Biochemist: The target is a type II toxin-antitoxin system RelE/ParE family toxin from a candidate division KSB1 bacterium.

Target sequence: MKTSSAKRQIEKTRAFSKDIKKLPREVATAGWKAVLRLQDDIYAPQLNLRKLEGYDDVWRLVVKKDYRLVYSFDGNNIYLLRFAHRKDIYRLDIPLK

Starting minibinder sequence: NKELEGMSPEDRKKFLAKIMIQSLAAGAFAGYNLAKIGISKSTVAKNVDALDSGDYKTIEAFVNSLSSSQLKVIERFAKGDYSDDDDQ

Predicted complex (target, then binder):
Amino acid sequence: MKTSSAKRQIEKTRAFSKDIKKLPREVATAGWKAVLRLQDDIYAPQLNLRKLEGYDDVWRLVVKKDYRLVYSFDGNNIYLLRFAHRKDIYRLDIPLK
Amino acid sequence: NKELEGMSPEDRKKFLAKIMIQSLAAGAFAGYNLAKIGISKSTVAKNVDALDSGDYKTIEAFVNSLSSSQLKVIERFAKGDYSDDDDQ
């Protein structure tokens, strides 16, 4: 099966970029580490990954217990969609690319 | 700065080192190419792990290795300025 041995590229939506500016520095740092881990292993079990119901192939991971990073991916890219506190994240519009 | 009140000099050093390392991670996350200032993502990730584990020998060695030009970029990141405008 052809799978690129090169790591996936990271693409950030404008919404995601605005989201990270609002987050505590420590949370943003932990989110960055989580994304590096996704590049190494898109199914890394330590990230508490969940596929979101109601979307076509949209996922979330947990950062610092109470924060959620929402993303999608294909063979070449990881698309960072939203990043917010769990109380807020599911009210947000999830931009699809 | 409220976080610095009541800290010993040693605790203040550790707090500032934490801010520097987290600022580098934030800059990388925002899309800044750390290689432009001679810092790799793996080096930053190693130091973030050192913060999590309390490995202050690693952190101190890293912070002491930073040049003045690297520190200027880190200071901008600490203020939330992650732009690619590396000094006029």
């Amino acid at each position: 099966m052809k799978t690129s041995s090169a790591k996936r590229q990271i693409e950030k939506t404008r919404a995601f970029s605005k989201d990270i500016k609002k987050l505590p520095r420590e949370v943003a740092t932990a989110g960055w580490k989580a994304v590096l881990r996704l590049q190494d292993d898109i199914y890394a079990p330590q990230l508490n990954l969940r596929k979101l119901e109601g979307y076509d192939d949209v996922w979330r991971l947990v950062v610092k217990k109470d924060y959620r990073l929402v993303y999608s991916f294909d063979g070449n890219n990881i698309y960072l969609l939203r990043f917010a506190h769990r109380k807020d994240i599911y009210r947000l519009d999830i931009p699809l690319k | 700065n409220k976080e610095l009140e009541g800290m010993s000099p040693e605790d203040r050093k550790k707090f500032l080192a934490k801010i520097m390392i987290q600022s580098l991670a934030a800059g990388a996350f925002a899309g800044y190419n750390l290689a432009k200032i001679g810092i790799s993502k793996s080096t930053v990730a190693k130091n973030v792990d050192a913060l999590d584990s309390g490995d202050y020998k690693t952190i101190e060695a890293f912070v002491n290795s930073l040049s003045s030009s690297q520190l200027k970029v880190i200071e901008r990141f600490a203020k939330g300025d992650y732009s690619d405008d590396d000094d006029q």

Structural biologist: All structures and binding effects here are computed rather than measured, so they may be mistaken.

Biochemist: The binder's A28, in helix 1, rests against the target's W32. Does A28->G impair binding?

Structural biologist: Yes, predicted binding is severely impaired, and the mutant has no reliable placement on the target. Glycine probably gives up the methyl group's contact with W32 and offers nothing in return. Alanine stays.

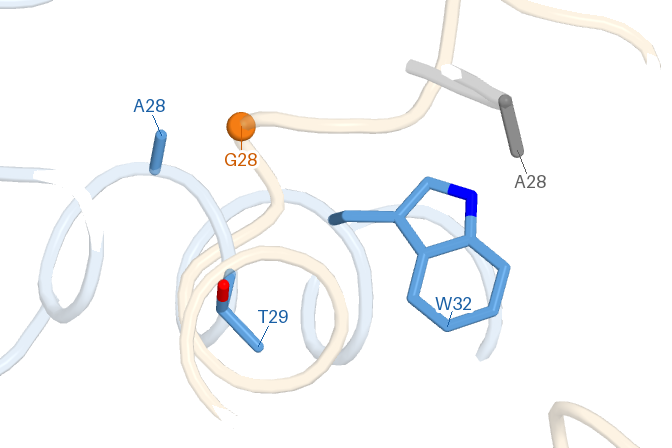
Binder A28->G overlaid on the earlier pose, with the old side chain gray, the new one orange, and target A28, T29 and W32 blue. These views use one predicted model apiece and draw its polar contacts as dashes; the discussion ignores those that don't recur across predictions.

Biochemist: Binder G31, in a loop, just grazes target K12. Is G31->L a worse binder than the best design so far?

Structural biologist: Yes, it is predicted to bind far worse, and no convincing complex emerges. The loop may need a backbone shape that glycine adopts easily, or it may lack room for leucine.

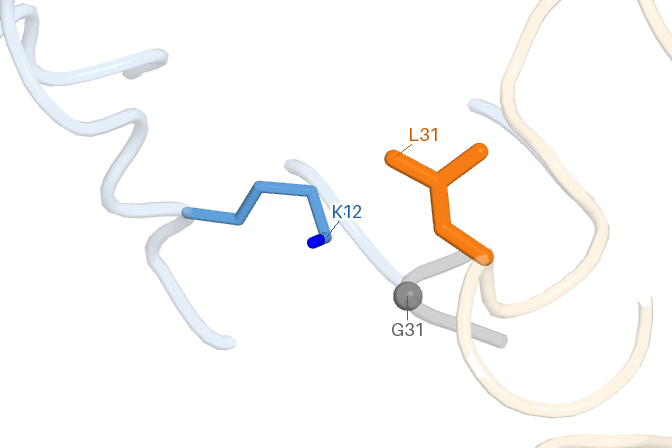
Binder G31->L overlaid on the earlier pose, beside target K12.

Biochemist: Binder A25, in helix 1, lies against target T29 and W32. Does the A25->R mutant hold on as well as before?

Structural biologist: No, it is expected to hold on much less well, and its position is uncertain. A long, charged arginine probably cannot fit where a methyl group sits.

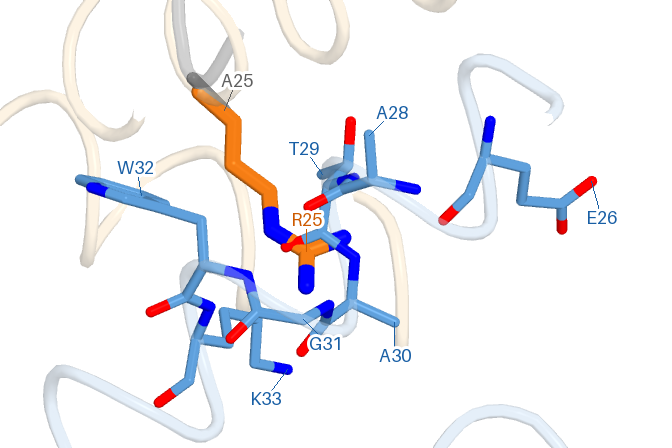
Binder A25->R overlaid on the earlier pose, with target residues including T29, W32 and K33.

Biochemist: Binder D52, in helix 2, forms a salt bridge with target K33. Does D52->T raise, lower or preserve binding?

Structural biologist: It lowers predicted binding sharply, leaving no dependable bound arrangement. Neutral threonine cannot replace the charge pairing with the lysine, which is the likely cost.

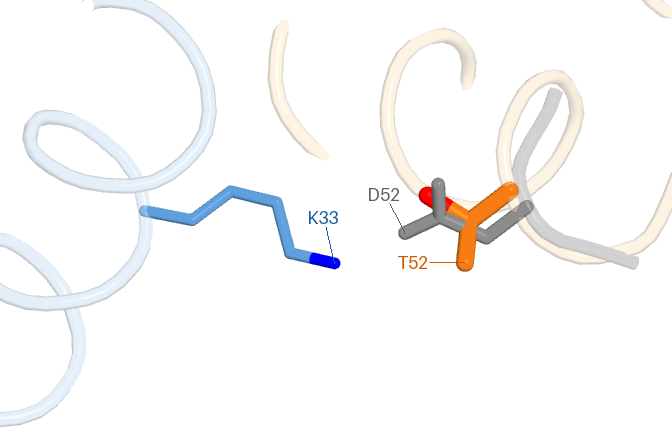
Binder D52->T overlaid on the earlier pose, beside target K33.

Biochemist: Back at binder A25, which touches target T29 and W32, is A25->L an upgrade over the best design so far?

Structural biologist: No, it is a large predicted downgrade, without a trustworthy pose. Leucine is uncharged, so bulk looks like the problem it shares with arginine.

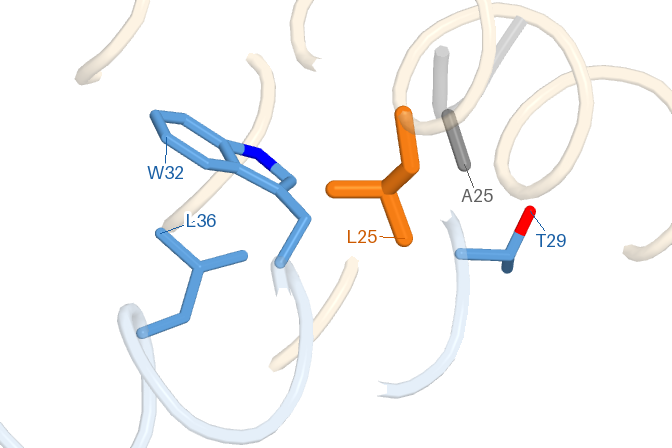
Binder A25->L with target T29, W32 and L36.

Biochemist: Binder F29, in helix 1, nestles among the target's F16, A28, G31, W32, V35 and F83. Does F29->Q help or hurt?

Structural biologist: It hurts predicted binding badly, and the mutant finds no clear seat. This largely nonpolar pocket presumably suits an aromatic ring, whereas glutamine fills less of it and brings an amide that is costly to bury.

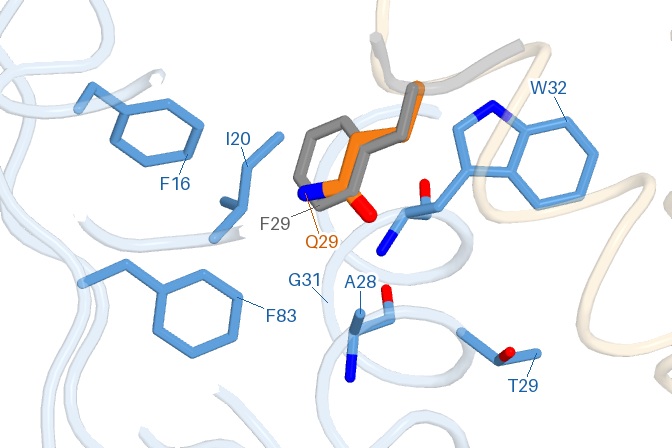
Binder F29->Q overlaid on the earlier pose, with target residues including F16, I20, W32 and F83.

Biochemist: The binder still has A28 against target W32. Does A28->S impair binding?

Structural biologist: Yes, computed binding is impaired, though less drastically than with glycine. The complex is again uncertain. Perhaps serine's short hydroxyl adds polarity without finding an interaction that pays for it. The starting sequence remains the best design so far.

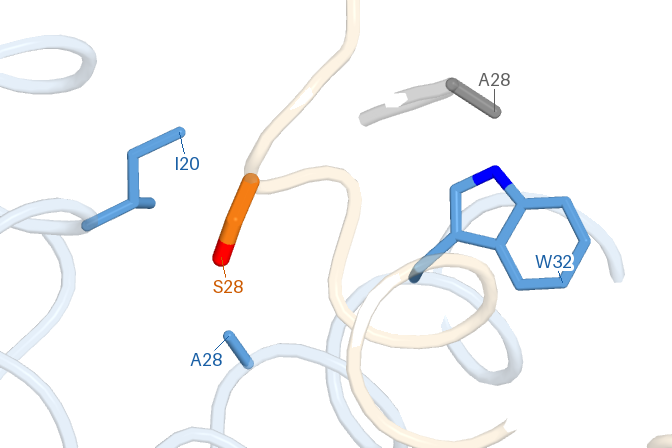
Binder A28->S overlaid on the earlier pose, with target I20, A28 and W32.

Biochemist: Binder A30, in helix 1, only brushes target K12 and I20. Is the binder worse after A30->M?

Structural biologist: No, it is predicted to bind far better. Methionine settles against target S17 and I20, so its long, flexible side chain seems to cover surface that alanine hardly reaches. A30->M is carried forward.

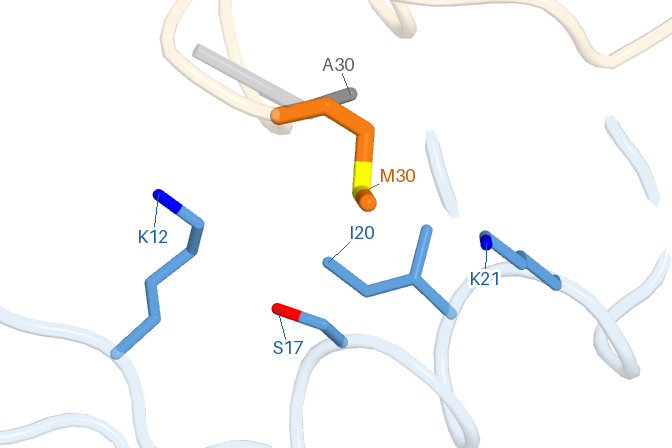
Binder A30->M with target K12, S17, I20 and K21.

Biochemist: In that design, binder A25 still meets target T29 and W32. Does the A25->I mutant hold on as well?

Structural biologist: No, its modelled grip is much weaker, with no well-defined binding position. Isoleucine branches close to the backbone and probably crowds a spot where binder and target helices approach closely.

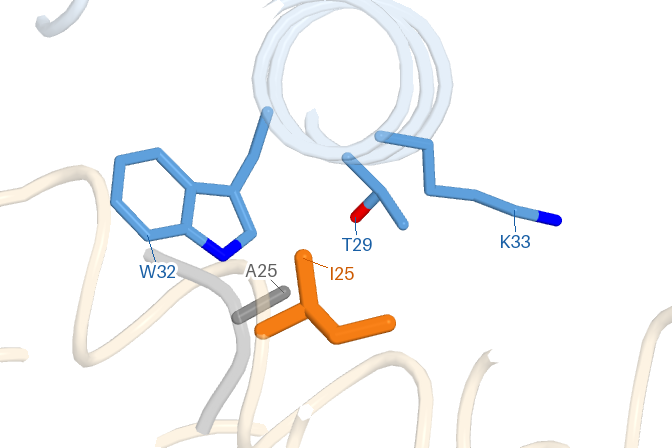
Binder A25->I with target T29, W32 and K33.

Biochemist: Binder I19, in helix 1, leans on target R25. Does I19->Q raise, lower or preserve binding?

Structural biologist: It roughly preserves predicted binding. Glutamine makes no consistent contact with the target, which suggests that isoleucine's contact contributes little. With nothing gained, I19 stays.

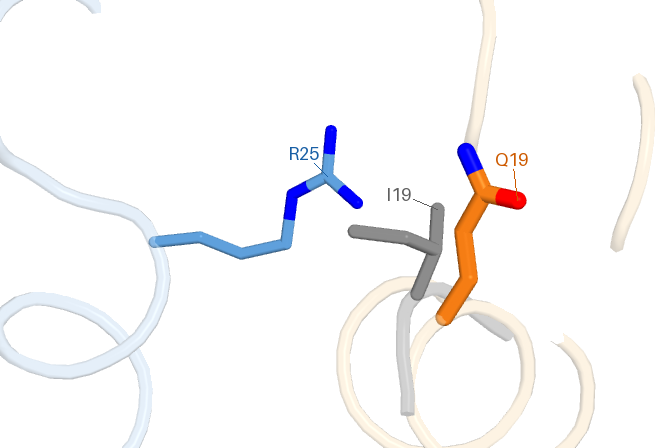
Binder I19->Q with target R25.

Biochemist: What about proline in place of binder A25, against target T29 and W32? Is A25->P an upgrade?

Structural biologist: No, the prediction is a steep downgrade, and the binder cannot be placed reliably. Proline is compact, but it lacks the backbone NH needed for a helical hydrogen bond. Its ring may distort helix 1 as well as crowd the contact.

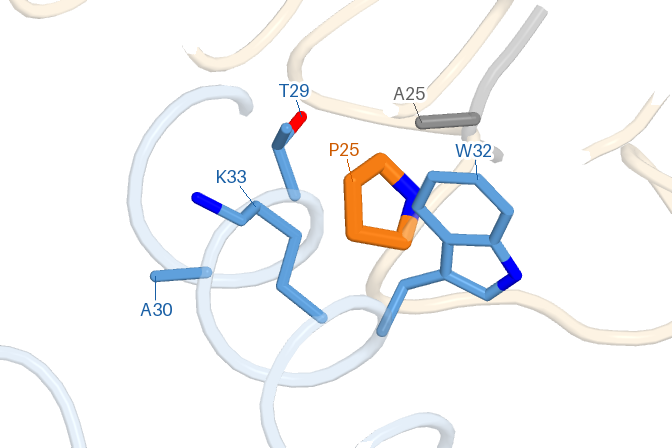
Binder A25->P overlaid on the earlier pose, with target T29, A30, W32 and K33.

Biochemist: Where binder A28 meets target W32, does A28->I help or hurt?

Structural biologist: It hurts greatly in the prediction. Isoleucine still lies against W32, and binder Q22 even gains a contact with target E26 and a backbone hydrogen bond with target T29. Those contacts don't explain the loss, though the branched side chain may fit awkwardly.

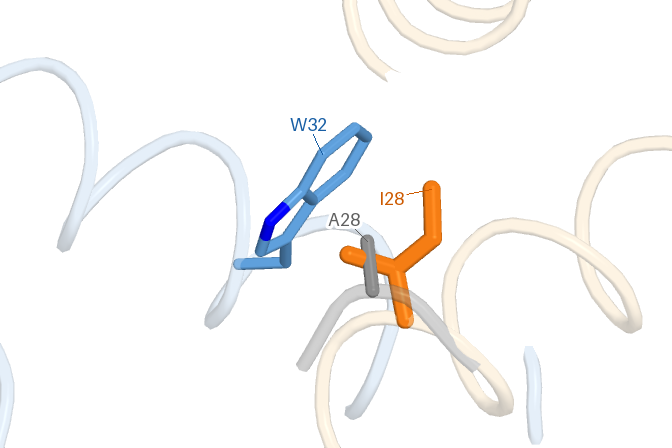
Binder A28->I with target W32.

Biochemist: Binder F29 now sits among target F16, I20, A28, G31, W32, V35 and F83, with a backbone hydrogen bond to target K12. Does F29->Y impair binding?

Structural biologist: Yes, predicted binding suffers heavily, and no credible complex results. Tyrosine adds only a hydroxyl, so the pocket seems intolerant of extra length or polarity at the ring's tip.

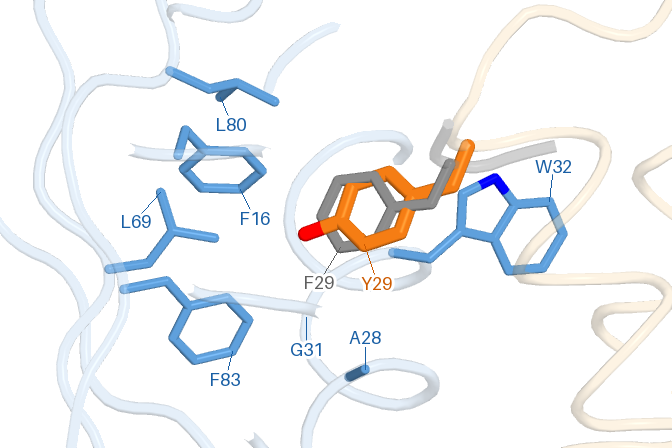
Binder F29->Y with target residues including F16, W32, L69, L80 and F83.

Biochemist: Binder G27, in helix 1, has no regular contact with the target. Is G27->A a worse binder than the best design so far?

Structural biologist: No, it is predicted to bind better. Alanine makes no lasting target contact either, so the benefit is probably indirect. It favors helices more than glycine does and may steady the segment bearing binder F29 and M30. G27->A is kept alongside A30->M.

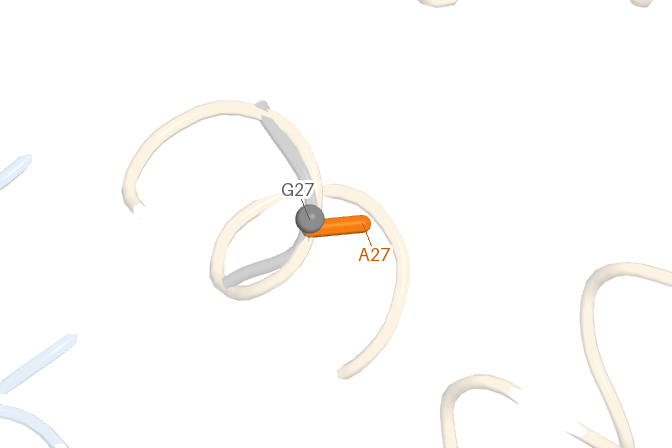
Binder G27->A, with no target residue near enough to be drawn.

Biochemist: Binder V73, in helix 4, also lacks a consistent target contact. Does the V73->I mutant hold on as well as before?

Structural biologist: Yes, about as well, by prediction. Isoleucine doesn't engage the target either, and such a conservative swap probably changes little. Valine stays.

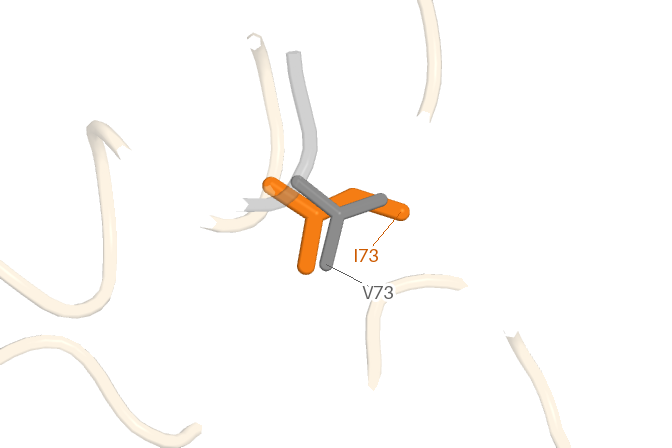
Binder V73->I, with no target residue close enough to show.

Biochemist: With A27 and M30 in the binder, its A28 still rests on target W32. Does A28->D raise, lower or preserve binding?

Structural biologist: It raises predicted binding. Aspartate keeps the contact with W32 and adds a hydrogen bond to it, plausibly through the indole NH. That may be the compensation that glycine, serine and isoleucine lack, although those mutations are in earlier versions of the binder. The gain comes despite binder A25 losing touch with target T29, and binder F29 with target A28. A28->D is carried forward.

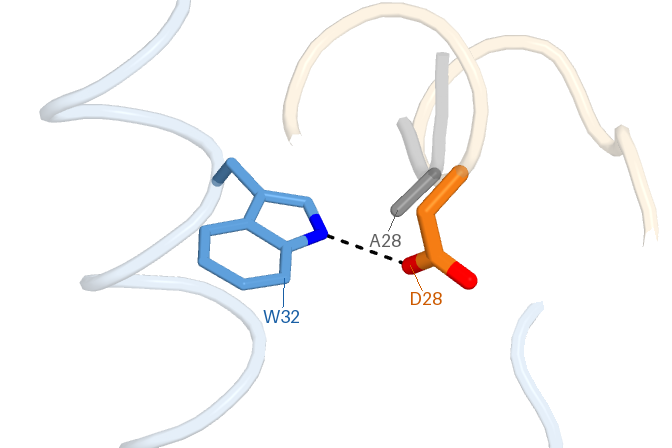
Binder A28->D with target W32.

Biochemist: In this updated design, binder F29 touches target F16, I20, G31, W32, V35 and F83. Is F29->Y an upgrade here?

Structural biologist: No, it is again a large predicted downgrade. Tyrosine contacts target F16, I20, A28, G31 and W32, makes a backbone hydrogen bond with target K12, and hydrogen bonds to the backbone of target A28, G31 and W32. However, it no longer touches target V35 or F83. The new bonds apparently don't repay the cost of burying a hydroxyl and disturbing the nonpolar fit. Phenylalanine stays.

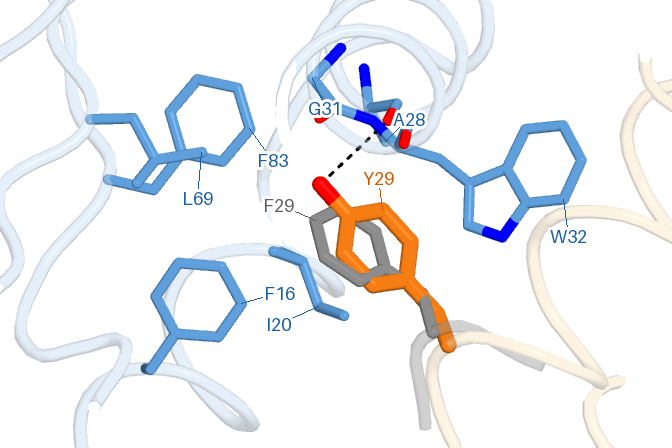
Binder F29->Y with target F16, I20, A28, G31, W32, L69 and F83.

Biochemist: Which design comes out best overall?

Structural biologist: The one combining G27->A, A28->D and A30->M. It is predicted to bind far better than the start, and its interface is modelled with confidence.

Final sequence: NKELEGMSPEDRKKFLAKIMIQSLAAADFMGYNLAKIGISKSTVAKNVDALDSGDYKTIEAFVNSLSSSQLKVIERFAKGDYSDDDDQ

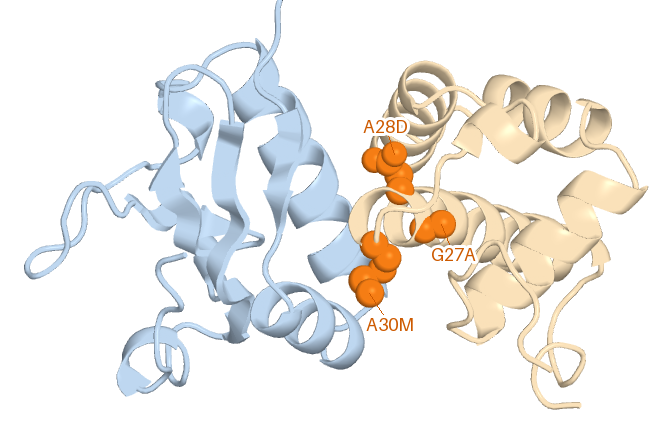
The whole final complex, with the target pale blue, the binder pale orange, and side chains that differ from the start as orange spheres.

Biochemist: So what does this target want from a binder?

Structural biologist: The predictions favor a close fit around target W32 and the nonpolar pocket beside it, supplied mainly by binder helix 1. At binder position 29 they favor phenylalanine over glutamine or tyrosine. At 30, methionine's reach toward target S17 and I20 gives the largest gain. Position 25 does best with a small alanine, so avoid bulk or proline there. Position 28 favors an aspartate that both touches and hydrogen bonds to target W32. Alanine is workable there, while glycine, serine and isoleucine are disfavored.

In binder helix 2, the predictions favor keeping the negative charge of D52 opposite target K33. Binder D49 pairs with the same lysine, and binder K41, V44 and A45 flank target W32, though no mutant tests their importance. Binder I19 and V73 each tolerate the one replacement tried.

Backbone preferences seem to matter too. The predictions favor alanine over glycine within the binder's helix at 27, but glycine over leucine in its loop at 31.